Editing a helical minibinder against a C_GCAxxG_C_C family protein

The starting design is a 72-residue minibinder that rests two helices against its target, a C_GCAxxG_C_C family protein. All structures and changes in binding described here are computed predictions, unconfirmed by measurement.

Target sequence: MSRVQDAVGIFEQGFSCSQAVLTAFSESLGLDREKALKISQPFGGGMASLGMTCGAVTGAMLAIGLKYGRTRPEDEEAKQKTYRLVRELLRRFEGRHGSVVCRDLIGVDLSAPDGHKLGAERGVFVNLCPGFVADAAQILEEIL

Starting design: DEIEEVERAIRRAKRQVAYLEEMLEEALANPEKYPSPEKYEKRVASLIATIDYMQSRIAIDEARLAKLRAQQ

In silico complex, binder last:
Amino acid sequence: MSRVQDAVGIFEQGFSCSQAVLTAFSESLGLDREKALKISQPFGGGMASLGMTCGAVTGAMLAIGLKYGRTRPEDEEAKQKTYRLVRELLRRFEGRHGSVVCRDLIGVDLSAPDGHKLGAERGVFVNLCPGFVADAAQILEEIL
Amino acid sequence: DEIEEVERAIRRAKRQVAYLEEMLEEALANPEKYPSPEKYEKRVASLIATIDYMQSRIAIDEARLAKLRAQQ
């Protein structure tokens, strides 16, 4: 629960979904806050505001990799474990929300000319996205 | 298939509405957790606006689904 609250708090400070989820776990996994924020930032807005995979999900993938990722190409056990955990994350997240894709989740395509303005006017970043961050962090607490 | 895609979108939007309604219920039950009446009213209005938006999406998709099913 504390990591879930941490992730939501980071998101509510104005960081992206991906920064919020990774950064809530990263220091306990050996990556300092500044580096965690930097490496996760490009995944915001569903990958550079293209409305693709939700940043909460990609931030969780980075956390899985940080803990279990292979560092030698022959380490098949680490590769398979990380893929299994990512598939489980995706299954749980998609089961709850019906998609892992940002534009599906919020009903607004952030890559469209007025996407950010419409999202803000409809309250989706304030009222929907914190739930995606919380759920991704909760799944991480259960599978890491 | 297009019918299945619309059905999934409706289910997704309904789940999101249920989540938003829980948040609204929590806010209405706990006005004292807010620093001012203005912040409380803004939070409640924001949640209602998002719920209304999501309900309009559901209505549009339900009408589309009915039209697609009538064409089969």
């Amino acid at each position: 629960m504390s990591r879930v609250q941490d992730a939501v708090g980071i998101f509510e400070q104005g960081f992206s979904c991906s920064q919020a989820v990774l950064t809530a776990f990263s220091e306990s996994l050996g990556l300092d806050r500044e580096k965690a924020l930097k490496i996760s930032q490009p995944f915001g807005g569903g990958m550079a505001s293209l409305g693709m995979t939700c940043g909460a999900v990609t931030g969780a993938m980075l956390a899985i990799g940080l803990k279990y990722g292979r560092t030698r190409p022959e380490d098949e056990e680490a590769k398979q474990k990380t893929y299994r955990l990512v598939r489980e994350l995706l299954r749980r997240f998609e089961g709850r929300h019906g998609s892992v894709v940002c534009r599906d989740l919020i009903g607004v395509d952030l890559s469209a000319p007025d996407g950010h303005k419409l999202g803000a006017e409809r309250g989706v970043f304030v009222n929907l996205c914190p739930g995606f961050v919380a759920d991704a962090a909760q799944i991480l607490e259960e599978i890491l | 298939d297009e019918i299945e895609e619309v059905e999934r979108a409706i289910r997704r939007a309904k789940r999101q509405v249920a989540y938003l309604e829980e948040m609204l219920e929590e806010a209405l039950a706990n006005p004292e957790k807010y620093p001012s009446p203005e912040k409380y009213e803004k939070r409640v209005a924001s949640l209602i606006a998002t719920i209304d938006y999501m309900q309009s999406r559901i209505a549009i998709d339900e009408a589309r689904l009915a039209k697609l099913r009538a064409q089969q």

The binder's first helix runs from the target's His97 and Asp104 past Leu105 to Leu128. Its second helix meets target Asn127, then Arg122, Val124 and the loop at Gly107. Each mutant is made from the best design so far and compared with it.

The first mutant is Q16L, in the first helix, where binder Gln16 hydrogen-bonds to the backbone of target Leu105. The edit is predicted to render the binder less potent. No reliable pose emerges, but leucine's side chain cannot hydrogen-bond, which may explain the loss.

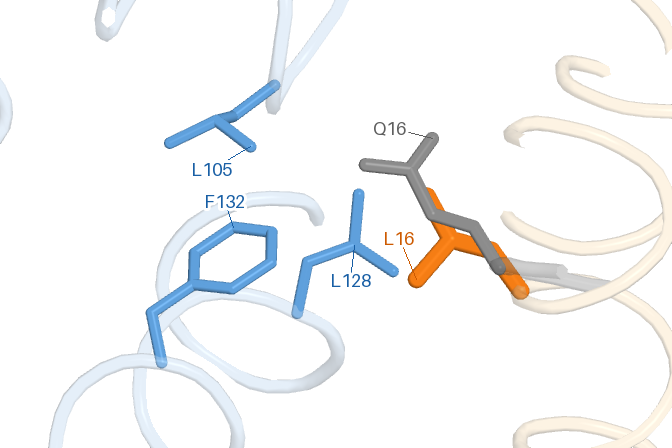
Q16L near target Leu105, Leu128 and Phe132, with the old side chain gray, the new one orange and target residues blue. Here and below, any dashes link polar atoms that lie close in one sampled model; the text goes by what most predictions agree on, which may be fewer bonds.

R43Y/R57Y changes the second helix, where binder Arg43 hydrogen-bonds to target Asn127 and binder Arg57 lies against target Gly107. Versus the best design so far, it is predicted to bind worse. Its placement is uncertain, and either lost arginine could be responsible.

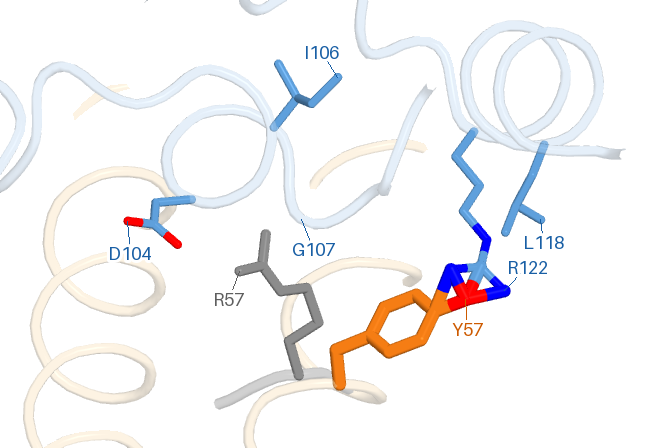
R57Y near target Asp104, Gly107 and Arg122.

L20R/R57Q replaces binder Leu20, which packs against target Asn127 and Leu128, along with Arg57 beside the target's loop. The computed effect on binding is unfavorable, with no dependable pose. A charge may sit poorly against Leu128, though the second edit could matter too.

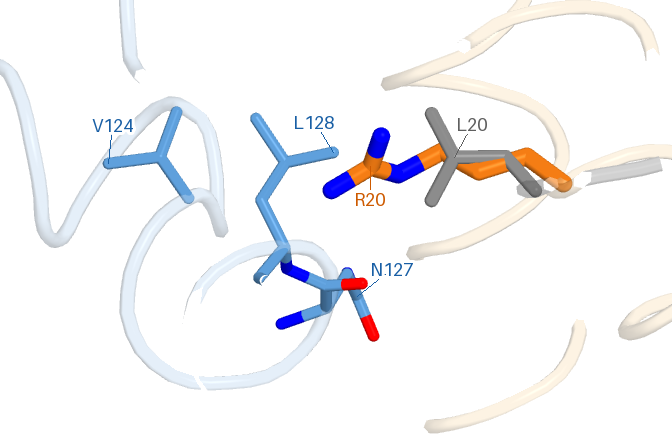
L20R, overlaid on the earlier pose, near target Val124, Asn127 and Leu128.

In R15Y/Y53W, binder Arg15 only grazes target Arg96, His97 and Gly98. Binder Tyr53 packs against target Arg122 and Val124, hydrogen-bonding to Arg122 and the Gly107 backbone. This mutant is expected to be about as good a binder as the best so far, and is not kept. Tyr15 rests on target Arg96, and Trp53 on Gly107, Val108 and Arg122. New packing may offset the lost hydrogen bonds.

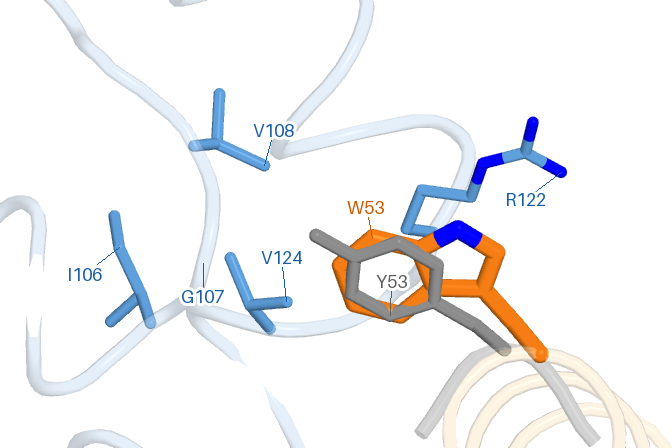
Y53W near target Gly107, Val108, Arg122 and Val124.

R43Y/Y53E alters binder Arg43, a partner of target Asn127, and the ring lying on target Arg122 and Val124. Together the edits are predicted to make the binder far less potent. No trustworthy pose results. Glutamate might seem a match for Arg122, but it gives up the ring's broad surface, a plausible contributor to the loss.

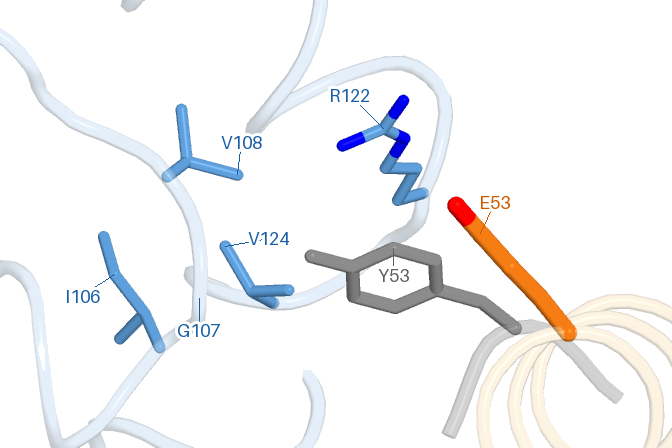
Y53E, overlaid on the earlier pose, near target Val108, Arg122 and Val124.

R43S/T50H changes two binder residues that hydrogen-bond to target Asn127. Thr50 also packs against it and bonds to the target's Arg122 backbone. Against the best design so far, predicted binding is worse, and the pose is unresolved. Serine may be too short, or histidine too bulky, to preserve this polar network.

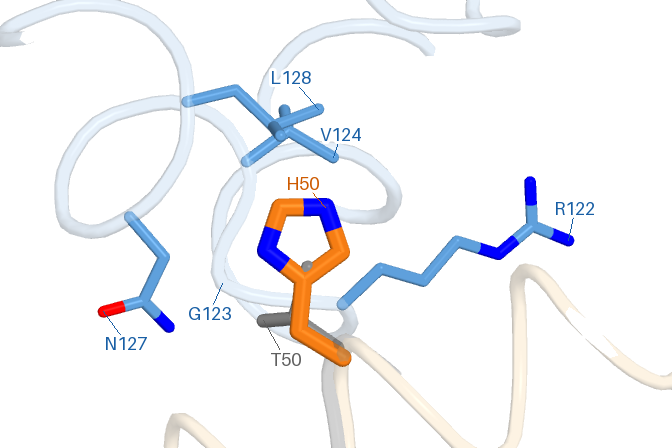
T50H, overlaid on the earlier pose, near target Arg122, Gly123 and Asn127.

Q16F returns to the binder glutamine that bonds to the backbone of target Leu105. The modelled effect is strongly unfavorable, and the binder cannot be placed with confidence. Phenylalanine lacks a polar tip, like leucine, and its bulk may add crowding.

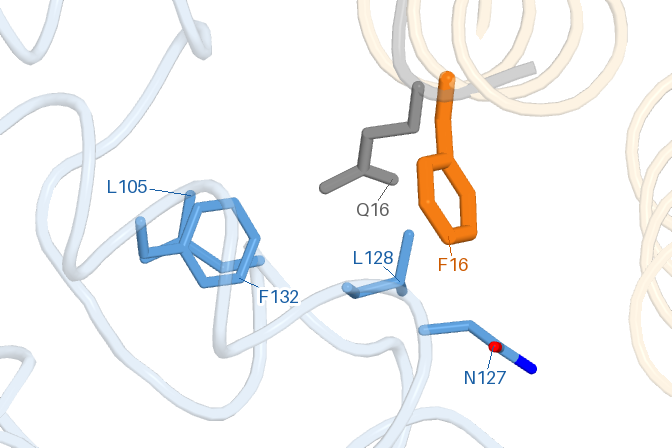
Q16F, overlaid on the earlier pose, near target Leu105, Leu128 and Phe132.

Q16H puts a polar ring at the same contact with target Leu105. It is predicted to be a worse binder than the best so far, again without a reliable pose. Histidine can hydrogen-bond, so the three replacements together suggest that glutamine's reach and flexibility matter as well as its polarity.

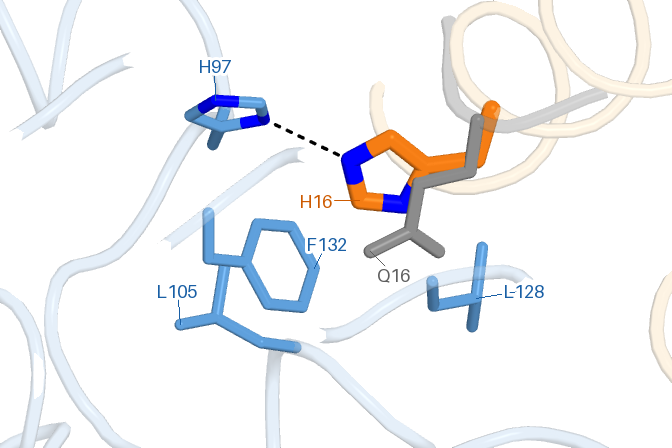
Q16H near target His97, Leu105, Leu128 and Phe132.

T50E/R57Y edits binder Thr50, bonded to target Arg122 and Asn127, and binder Arg57, next to target Gly107. The pair is expected to lower potency, and its pose is uncertain. Position 50 may have little room for a longer side chain, but R57Y appeared in an earlier setback too.

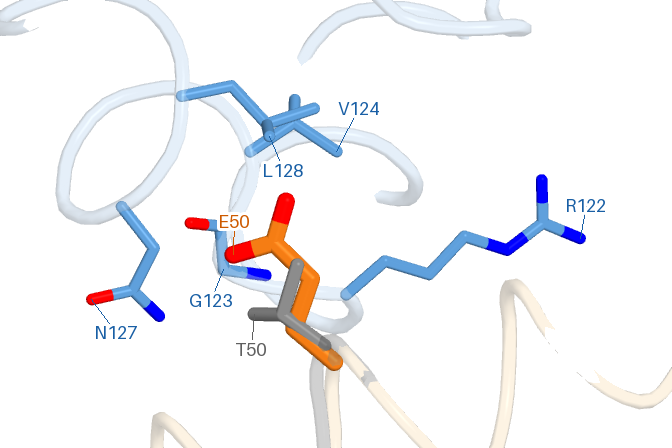
T50E, overlaid on the earlier pose, near target Arg122, Val124 and Asn127.

R15E/L20S changes binder Arg15, at the fringe near target Arg96, and binder Leu20, on target Asn127 and Leu128. Compared with the best design so far, it is predicted to bind far worse. There is no dependable pose. Losing leucine's nonpolar packing seems the likelier cause, although neither edit is tested alone.

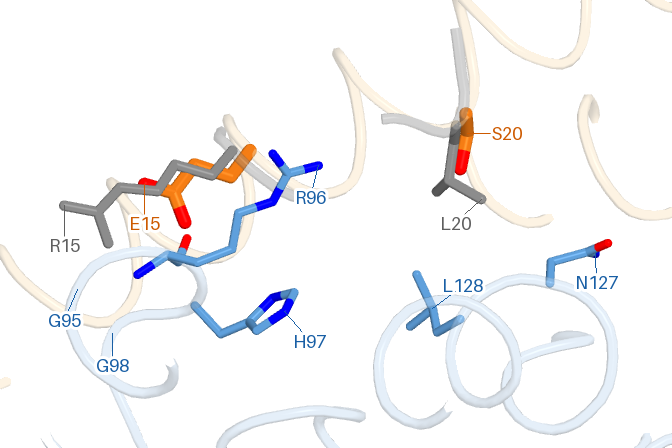
R15E/L20S, overlaid on the earlier pose, near target Arg96, His97, Asn127 and Leu128.

R12E reverses the charge of binder Arg12, which lies against target His97, Gly98, Ser99 and Asp104 and bonds to the backbones of Gly98 and Asp104. The computed effect is roughly neutral, and the edit is not kept. Glu12 forms a salt bridge with target Arg96 instead. Binder Thr50 and Met54 gain packing on target Leu128, and binder Tyr53 bonds to the target's Ile106 backbone. Meanwhile binder Gln16 loses its bond to Leu105, and Leu20 and Leu47 lose packing. The interface seems to trade one arrangement for a comparable one.

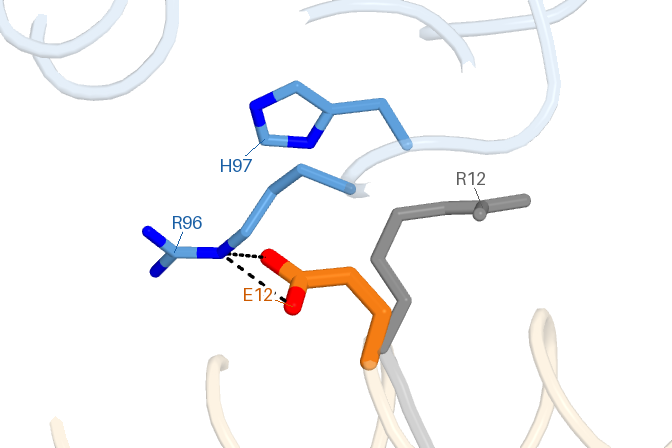
R12E near target Arg96 and His97, with the old binder overlaid on the new pose.

R15K/R43F changes the binder's peripheral Arg15 and its Arg43, which bonds to target Asn127. It is predicted to be a much worse binder than the best so far, with no settled pose. Lysine keeps the charge at 15, so suspicion falls on phenylalanine, which cannot make that bond.

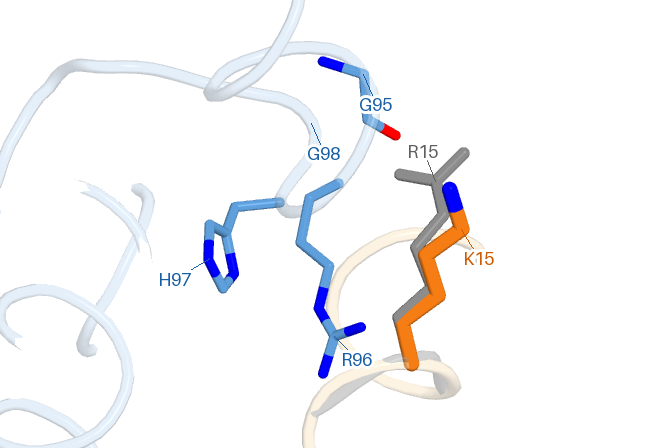
R15K, overlaid on the earlier pose, near target Arg96, His97 and Gly98.

Y53F removes just the hydroxyl from binder Tyr53, which bonds to target Gly107 and Arg122 and packs on Arg122 and Val124. The edit is predicted to render the binder far more potent, and this becomes the best design so far. Phe53 packs against target Gly107, Val108, Arg122 and Val124. The patch appears to reward a snug nonpolar ring more than hydrogen bonds, which must compete with water. The larger tryptophan, tried alongside R15Y, did not pack on Val124.

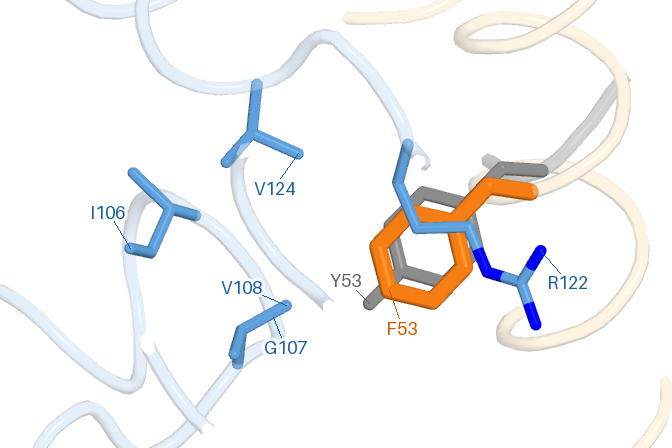
Y53F near target Gly107, Val108, Arg122 and Val124.

M23L changes a first-helix residue that only brushes target Asn127. Versus the best design so far, it is predicted to bind better, and it is carried forward with Y53F. Leu23 also makes little contact, while binder Thr50 gains packing on target Val124. The edited residue's own contacts do not explain the gain.

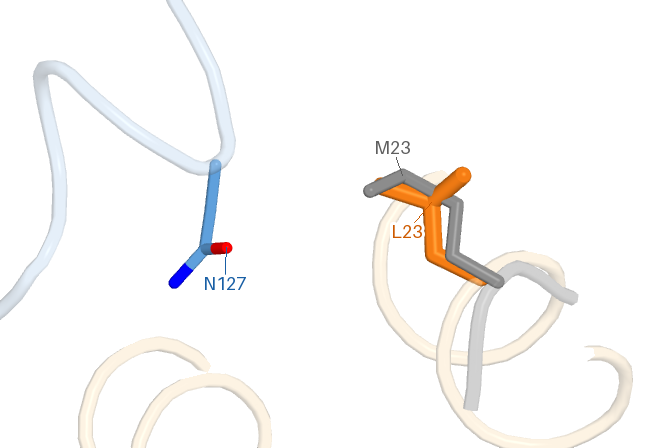
M23L near target Asn127.

S46R/F53L replaces binder Ser46, which bonds to target Asn127 through both backbone and side chain, and the Phe53 ring on the target's Val108 and Val124 patch. The predicted effect is strongly unfavorable, and no reliable pose is found. Arginine may crowd Asn127, leucine may cover the patch poorly, or both.

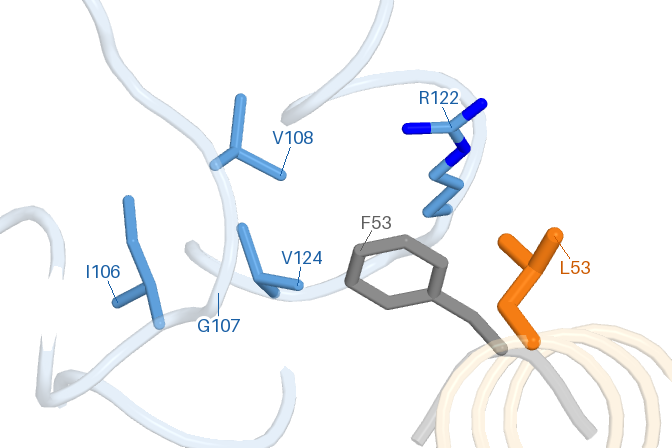
F53L, overlaid on the earlier pose, near target Val108, Arg122 and Val124.

R15L alone tests the binder arginine that skims target Arg96, His97 and Gly98. The mutant is expected to bind about as well as the best so far, and is set aside. Leu15 packs on target His97. Binder Gln16 gains contacts with target His97 and Phe132, and binder Tyr19 with Leu128, but binder Arg12 loses its backbone hydrogen bonds and its packing on His97. These changes may cancel out.

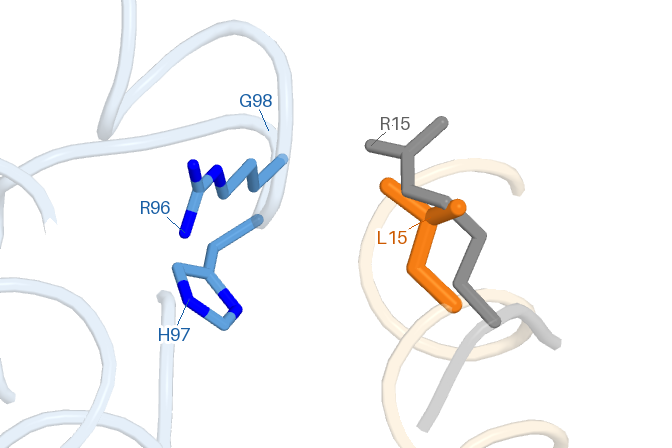
R15L near target Arg96, His97 and Gly98.

L47I/A49T edits the second helix, where binder Leu47 packs on target Asn127 and binder Ala49 hardly reaches target Arg122. The pair is predicted to raise potency, and both edits are kept. Ile47 eases away from Asn127, Thr49 packs on Arg122, and binder Arg57 gains packing and a backbone hydrogen bond at target Gly107. The helix may sit better against this end of the site, but neither edit can be credited alone.

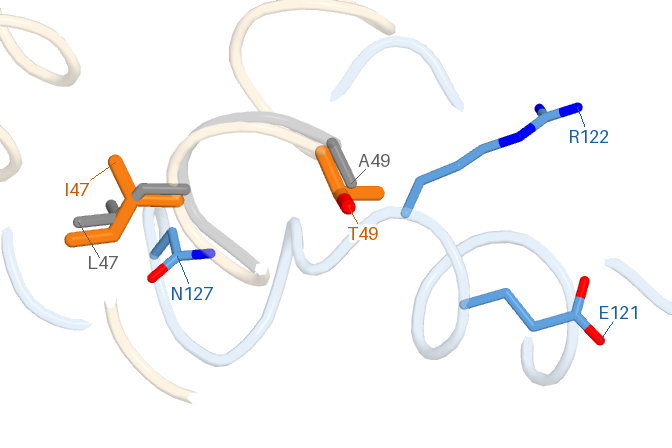
L47I/A49T near target Glu121, Arg122 and Asn127.

The best design overall is M23L/L47I/A49T/Y53F. It is predicted to bind far better than the start, with a confidently modelled interface.

Final design: DEIEEVERAIRRAKRQVAYLEELLEEALANPEKYPSPEKYEKRVASIITTIDFMQSRIAIDEARLAKLRAQQ

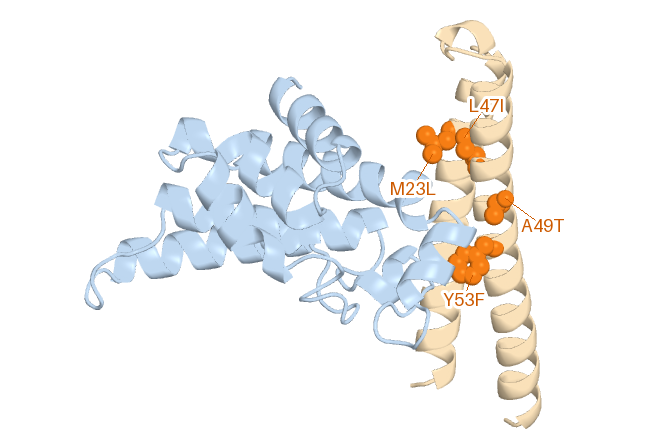
The final complex, with the target pale blue, the binder pale orange and the changed side chains as orange spheres.

Against this target, the predictions favor phenylalanine at binder position 53, covering target Gly107, Val108, Arg122 and Val124. They favor Gln16 reaching the target's Leu105 backbone, and nonpolar Leu20 against its Asn127 and Leu128. Target Asn127 is held by hydrogen bonds from binder Arg43 and the small polar Ser46 and Thr50, while binder Arg57 bonds to the Gly107 backbone. Support for keeping positions 20, 43, 46, 50 and 57 comes from paired edits, so their individual weight is uncertain.

At the edges, the predictions favor Leu23 and the Ile47 and Thr49 pair. Binder Arg12 ends in a salt bridge with target Asp104, although glutamate there fared similarly in the starting design, and position 15 accepts leucine. The changes to avoid, as modelled, are leucine or rings at 16, and combinations that remove the ring at 53, make position 20 polar, or disturb the hydrogen bonds around target Asn127.